# Changing a nanobody against RNA-binding protein 25

A tryptophan on a helix of RNA-binding protein 25 marks this site, with lysines and arginines nearby and a hydrophobic patch alongside. The binder is a nanobody, and a script picks changes to try on the running best. Every structure and binding verdict here is computed, not measured.

Target sequence: MGHHHHHHMKRKHIKSLIEKIPTAKPELFAYPLDWSIVDSILMERRIRPWINKKIIEYIGEEEATLVDFVCSKVMAHSSPQSILDDVAMVLDEEAEVFIVKMWRLLIYETEAKKIGLVK

Starting nanobody: QVQLVESGGGLVQVGGSLRLSCVVSGSDFEDSGVGWYRQAPGKRREMVADIFSVVSIDYAGSVKGRFTISRDNAKKTSYLQMNNVKPEDTGVYYCRLYDRGSYWGQGTQVTVSS

Predicted structure:
Amino acid sequence: MGHHHHHHMKRKHIKSLIEKIPTAKPELFAYPLDWSIVDSILMERRIRPWINKKIIEYIGEEEATLVDFVCSKVMAHSSPQSILDDVAMVLDEEAEVFIVKMWRLLIYETEAKKIGLVK
Amino acid sequence: QVQLVESGGGLVQVGGSLRLSCVVSGSDFEDSGVGWYRQAPGKRREMVADIFSVVSIDYAGSVKGRFTISRDNAKKTSYLQMNNVKPEDTGVYYCRLYDRGSYWGQGTQVTVSS
């Protein structure tokens, strides 16, 4: 099969993208995130629902103030280490896992949008 | 209007397997996270698994290694493959769509018998 299969080419690009996203924290936090793609629509539709779900998992209840805080820090282009340090005051040991996963999600969503894999 | 319809529940023997499906209509399914929750009698509804993207898949510790969540965006469907089921997996399984708010299905009963 040649390159005429749109769905096959899309899956190949997704797999290639995932393989490029760093797994180790130092490389992940140094990744040049394209902040121009991180807008209020991306945050409200894709990132904030995930943040809310994770915070409920860690705290055991809804905590809108913490969710709003994390979202505002991302929209302000704060470094991932800075956000980690701030949320560690509340999430303790879980803060690192939380921010690492959040950054992987941010990188994937922004890079996928740049190459047309998502809207 | 967003609708979620679960199916595939039923009676399954301990150690067996079952596959649940959740068909979503009335939304841009691919733009949202999707998850599976369960509720046993007298207990709170608990998260079982969810998937926001290929890099964001989570499982409850009690099902990790036994259950697999997946999605087919072309069919607007999420799947929960349940392997090596245990009596404590008995409950009503709900599909959840994470879209600005949350949308839930009506649930499908899973009963694990010895």
């Amino acid at each position: 099969m040649g390159h005429h299969h749109h769905h096959h080419m899309k899956r190949k690009h997704i797999k290639s993208l995932i393989e490029k996203i760093p797994t180790a924290k130092p490389e992940l936090f140094a990744y040049p995130l394209d902040w121009s793609i991180v807008d209020s629509i991306l945050m409200e539709r894709r990132i904030r629902p995930w943040i809310n779900k994770k915070i409920i998992e860690y705290i055991g209840e809804e905590e809108a103030t913490l969710v709003d805080f994390v979202c505002s820090k991302v929209m302000a282009h704060s470094s991932p280490q800075s956000i980690l340090d701030d949320v560690a005051m509340v999430l303790d040991e879980e803060a690192e896992v939380f921010i690492v996963k959040m950054w992987r999600l941010l990188i994937y969503e922004t890079e996928a949008k740049k190459i047309g894999l998502v809207k | 209007q967003v609708q979620l319809v679960e199916s595939g529940g039923g009676l399954v023997q301990v150690g067996g397997s079952l596959r649940l499906s959740c068909v979503v209509s009335g939304s841009d399914f691919e733009d949202s996270g999707v998850g599976w929750y369960r509720q046993a009698p007298g207990k709170r509804r608990e998260m079982v698994a969810d998937i926001f993207s290929v890099v964001s898949i989570d499982y409850a510790g009690s099902v990790k290694g036994r259950f697999t969540i997946s999605r087919d965006n072309a069919k607007k469907t999420s799947y929960l493959q349940m392997n090596n089921v245990k009596p404590e997996d008995t409950g009503v399984y709900y599909c959840r769509l994470y879209d600005r708010g949350s949308y839930w299905g009506q649930g499908t009963q899973v009963t694990v018998s010895s």

Numbering is sequential along each chain and follows no antibody scheme. At the start, the binder's CDR2 sets F52 against target P49, W50 and K53, and V54 and V55 against target I18 and Y108. Binder D31, D50 and D58 pair with the target's basic side chains.

1. With D50Y, the predicted grip on the target is far looser than before. Binder D50, in CDR2, forms a salt bridge with target K53, although it also lies near the like charge of target E57. Tyrosine removes the charge and adds bulk, and the candidate cannot be placed reliably. The starting design remains the running best.

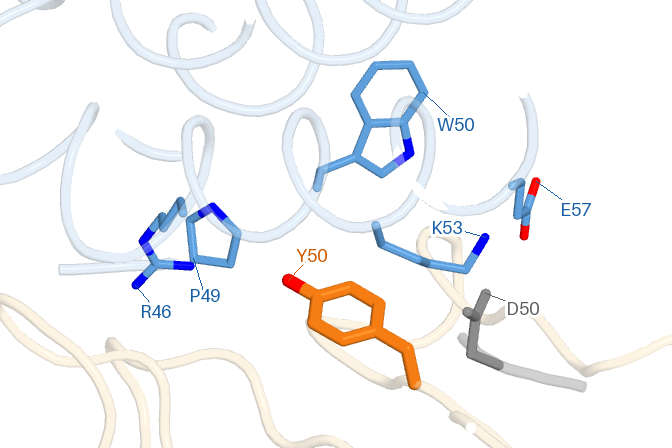
D50Y near target R46, P49, W50, K53 and E57, with the old side chain gray, the new one orange and the target's residues blue. Each close-up shows one of several predicted models, with close polar atoms joined by dashes; a bond that most other predictions lack is treated as absent in the text.

2. The complex bearing Y98F is predicted to be tighter than with the running best. Either ring at this CDR3 position rests against target K53, so the contacts do not explain the gain. Dropping the hydroxyl may make the ring easier to bury. Y98F is carried forward.

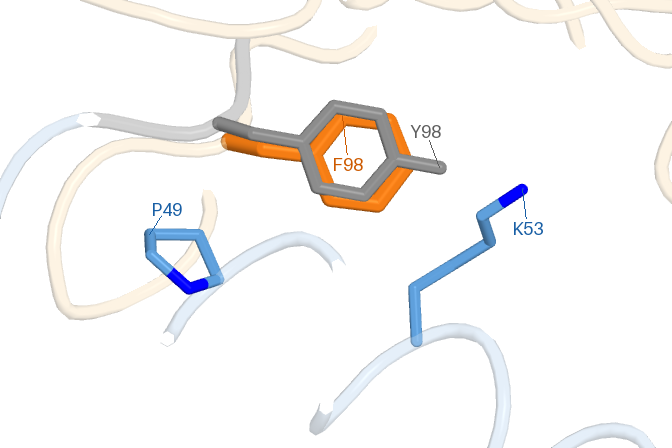
Y98F beside target P49 and K53.

3. The computed effect of D50Q is greatly reduced target engagement. Glutamine is polar but cannot reproduce the salt bridge to target K53, and no dependable pose emerges. Polarity alone seems a poor substitute for the aspartate.

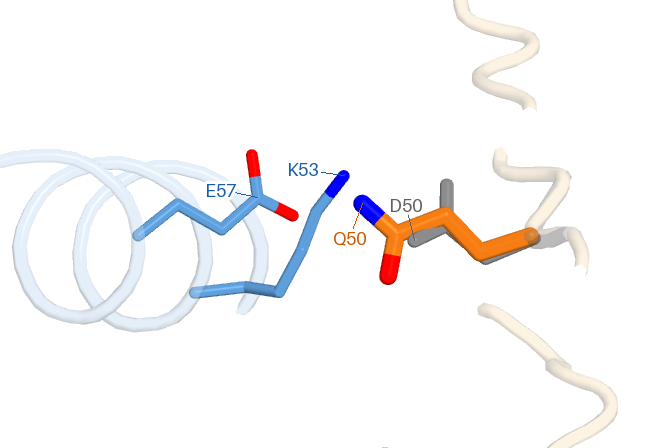
D50Q laid onto the earlier pose, with target K53 and E57.

4. Together, D50T and S53R are expected to make the binder far inferior to the running best. The bridge to target K53 goes, and a long cation replaces the CDR2 serine lying against target Y108. The pose is uncertain, and this candidate cannot separate the two effects.

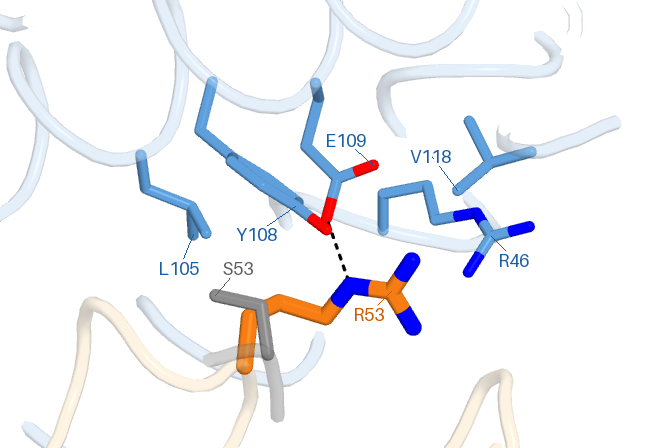
S53R among target R46, L105, Y108, E109 and V118.

5. The F52W candidate is predicted to bind far worse. Tryptophan keeps the packing against target P49 and W50, but trades target K53 for L105. A hydrogen bond to the backbone of target R46 replaces the one made by the binder's own backbone. The larger ring probably fits this stretch of helix less well.

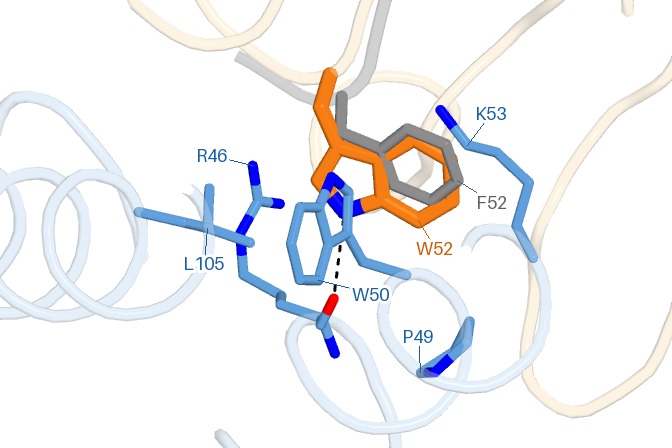
F52W with target R46, P49, W50, K53 and L105.

6. With F52Q and V55W, the modelled grip is far looser. The binder gives up the ring that covers target P49, W50 and K53, while the valine facing target I18 and Y108 becomes much bulkier. Either change could explain why no clear binding mode appears.

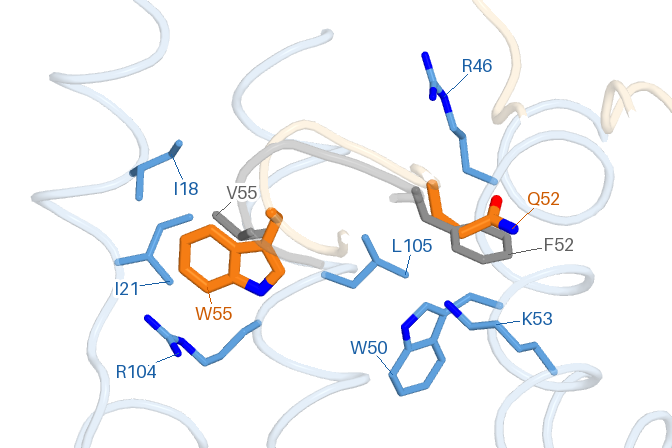
V55W and F52Q with target I18, I21, R46, W50, K53, R104 and L105.

7. The complex bearing V55L is predicted to be far looser than with the running best, and its geometry is uncertain. Leucine is hydrophobic too, but longer than valine and branched farther out. The surface at target I18 and Y108 therefore appears to select for shape as well as hydrophobicity.

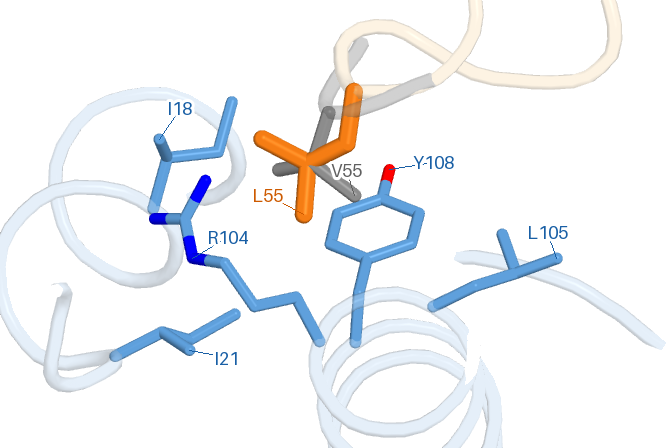
V55L near target I18, I21, R104, L105 and Y108.

8. The combined effect of S32T, S53K, S56N and F98L is a steep fall in predicted engagement. In the running best, these binder positions respectively graze target R46, lean on Y108, hydrogen-bond to W50 and touch K53. With all three loops altered and no reliable pose, the cause stays open.

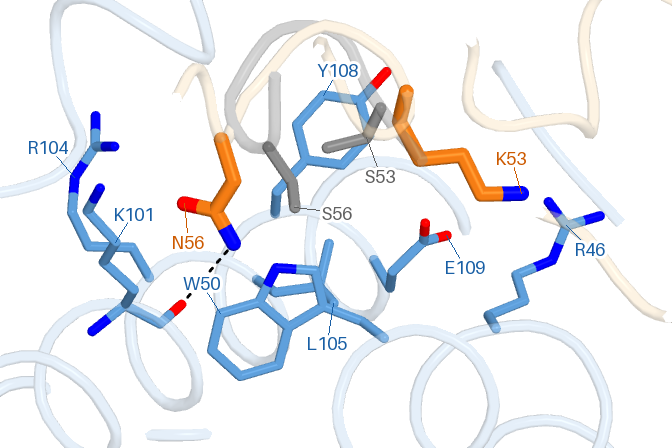
S53K and S56N with target R46, W50, K101, R104, L105, Y108 and E109.

9. S56E is expected to leave the binder on par with the running best. This CDR2 glutamate keeps serine's hydrogen bond to target W50 and adds packing against target W50, K101 and L105. However, binder D58 loses its salt bridge to target K101, so gains and losses may cancel. The change is not kept.

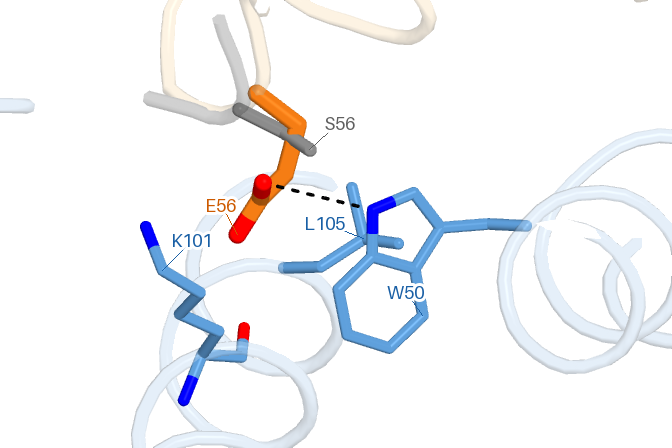
S56E beside target W50, K101 and L105.

10. The D50T candidate binds far worse in the prediction, with no settled pose. Threonine cannot pair by charge with target K53. This change is thus enough for a large loss without S53R, whose own effect in candidate 4 remains unknown.

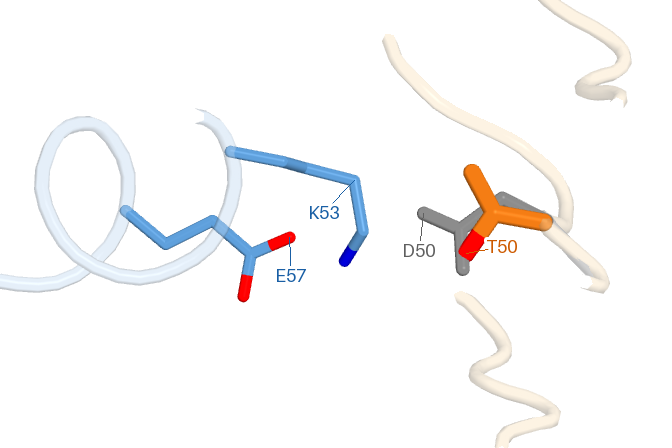
D50T near target K53 and E57.

11. With D50S, the computed grip is far looser, and the binder's placement is again unreliable. Serine is small, so crowding is an unlikely cause. Tyrosine, glutamine, threonine and serine all forfeit the bridge to target K53, which this version of the binder seems to depend on.

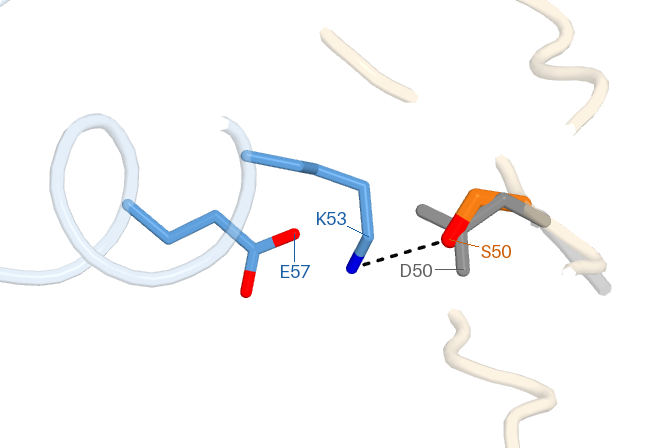
D50S near target K53 and E57.

12. The complex bearing D50R, S53Y, V54W and D58Y is predicted to be far looser. The two binder aspartates supply salt bridges to target K53, K54 and K101, all now removed. Large rings also replace small side chains facing target I14, I18 and Y108. No trustworthy pose results, and both lost charge pairing and crowding are plausible.

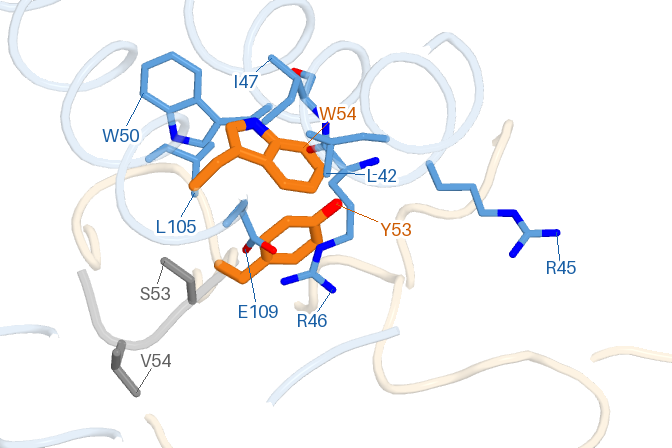
V54W and S53Y laid onto the earlier pose, with target L42, R45, R46, I47, W50, L105 and E109.

13. The modelled effect of S56A is greatly improved engagement. Alanine gives up the hydrogen bond to target W50 and only brushes W50 and L105. Binder V55 gains contact with target L105, while binder S53 leaves target Y108. A small nonpolar residue may let CDR2 settle more comfortably on this hydrophobic surface. S56A is carried forward.

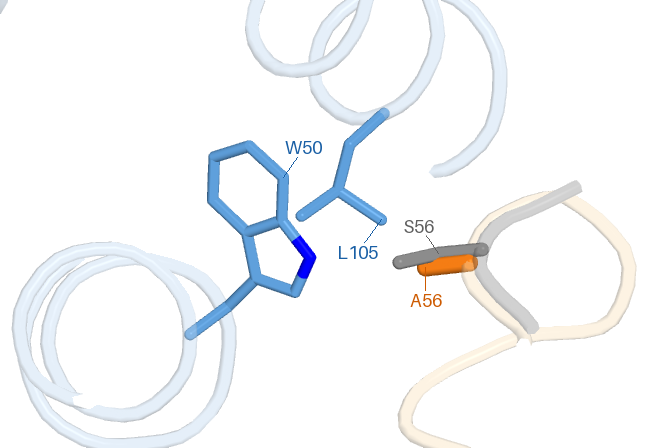
S56A beside target W50 and L105.

14. D31Y, D50G, R100P and G101R together are expected to make the binder superior to the running best. In CDR1, residue 31 exchanges its contacts with target R45 and R46 for packing on target K119. In CDR3, P100 meets target E44, though R101 sits near the like charge of target R45. Glycine loses the bridge to target K53, but the binder's framework M47 now touches that lysine. Binder S32 gains packing on target R45, and binder G33 a backbone-to-backbone hydrogen bond with it. Meanwhile, binder V54 leaves target I14 and I18, and binder D58 leaves target K101. The new contacts may make D50 dispensable, but no single change can be credited. All four are kept.

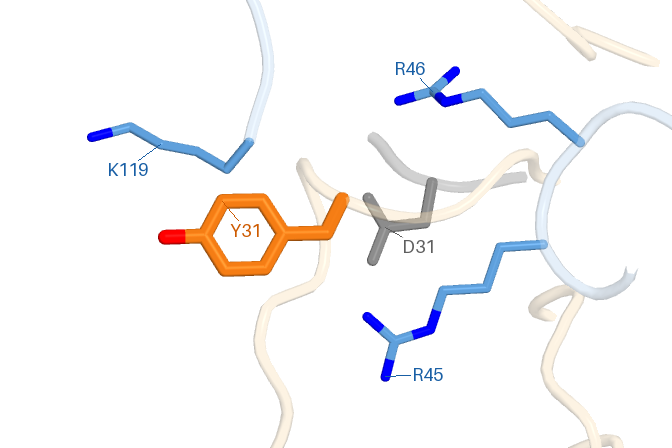
D31Y with target R45, R46 and K119.

15. With Y31E and F52W, the predicted grip is looser. Binder E31 adds a salt bridge to target R45 and still touches target K119. But binder W52 lacks phenylalanine's contact with target K53, and binder D58 loses its bridge to that lysine. This echoes candidate 5, although the two changes are not separated here.

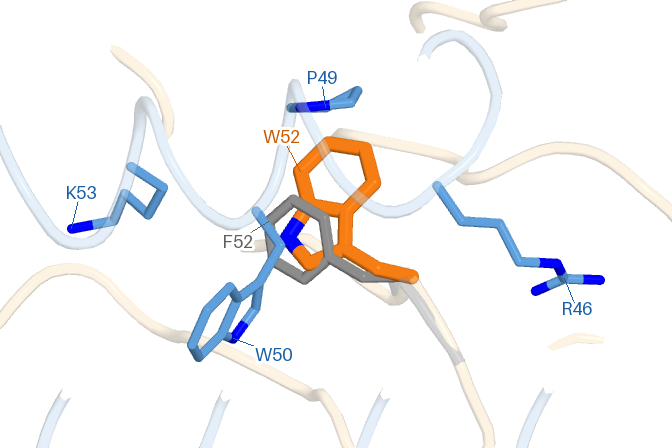
F52W with target R46, P49, W50 and K53.

16. The complex bearing Y31D, F52W, A56D and P100S is modelled as far looser than with the running best. The binder shifts, with W52 moving to target K54 and E57, and D56 bridging to target K54 and K101. CDR1 loses its backbone hydrogen bonds to target R45 and R46, and residue 100 leaves target E44. New salt bridges apparently cannot repay the lost arrangement.

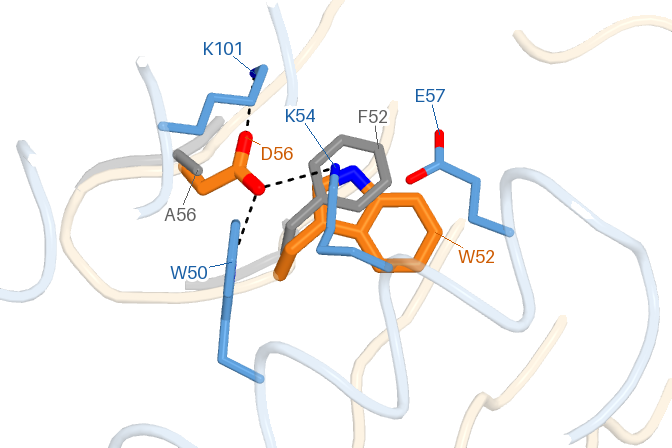
F52W and A56D with target W50, K54, E57 and K101, the old binder laid onto the new pose.

17. The computed effect of Y31N and D58E is improved engagement. Binder N31 still lies against target K119 and adds a hydrogen bond to its backbone. Binder E58 keeps the salt bridge to target K54 and loses the one to K53, but now hydrogen-bonds to target W50 and packs along W50, K53 and K54. Its extra reach may help, though either change could supply the gain. Both are carried forward.

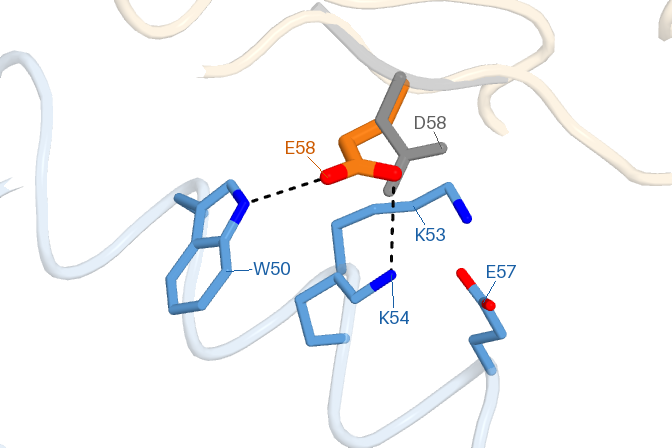
D58E with target W50, K53, K54 and E57.

18. S32T, G33D, F52L and P100R are expected to make the binder far inferior to the running best. They alter two CDR1 residues holding target R45, the ring against target P49 and W50, and the proline at target E44. The candidate has no convincing pose to show which matters most.

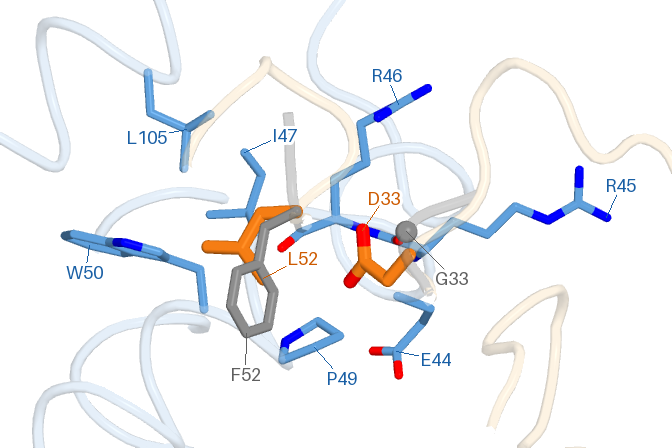
F52L and G33D laid onto the earlier pose, with target E44, R45, R46, I47, P49, W50 and L105.

19. The candidate with N31D, V34I, G50D and E58D is predicted to bind far worse. The restored aspartates form salt bridges with target R45, K53 and K54, while binder I34 makes no lasting contact. Lost are the hold of binder S32 and G33 on target R45, of M47 on target K53, of residue 58 on target W50 and of residue 31 on target K119. That packing and hydrogen bonding seems to be worth more than the added charge pairs.

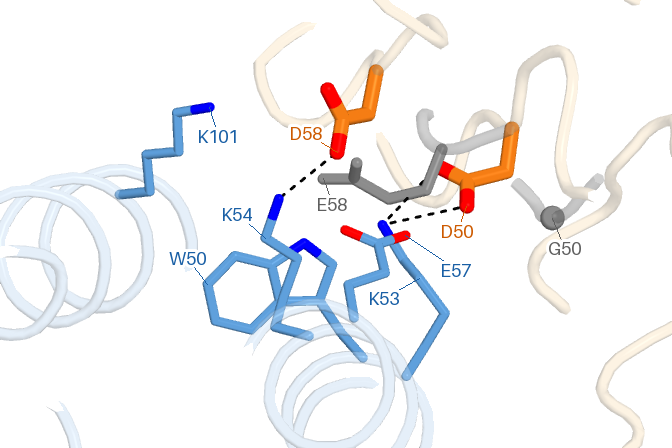
E58D and G50D with target W50, K53, K54, E57 and K101.

The best design overall is candidate 17, which is predicted to bind far better than the start and has a confidently modelled interface. It carries D31N, D50G, S56A, D58E, Y98F, R100P and G101R.

Final nanobody: QVQLVESGGGLVQVGGSLRLSCVVSGSDFENSGVGWYRQAPGKRREMVAGIFSVVAIEYAGSVKGRFTISRDNAKKTSYLQMNNVKPEDTGVYYCRLFDPRSYWGQGTQVTVSS

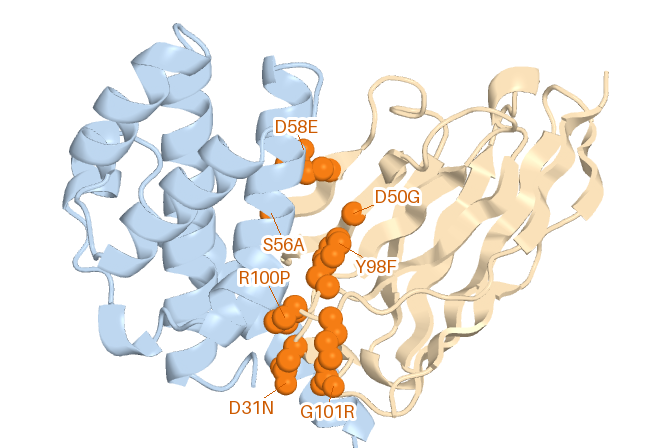
The final complex, with the target pale blue, the binder pale orange and the side chains that differ from the start as orange spheres.

The predictions favor a compact, hydrophobic CDR2 against this target. That means phenylalanine at binder position 52 over target P49, W50 and K53, valine at 55 against target I18, L105 and Y108, and alanine at 56 beside target W50 and L105. In CDR3, they prefer phenylalanine to tyrosine at 98.

Around that core, the support comes from grouped changes. It favors a glutamate at 58 reaching target W50 and K54, an asparagine at 31 meeting target K119, a proline at 100 on target E44, and small residues at 32 and 33 close to target R45.

The predictions argue against enlarging positions 52 or 55, and against adding salt bridges at the cost of close packing and backbone hydrogen bonds. Position 50 depends on its setting: every lone replacement of the aspartate fares badly, while glycine is favored as part of a set of changes that brings new contacts to target R45 and K53.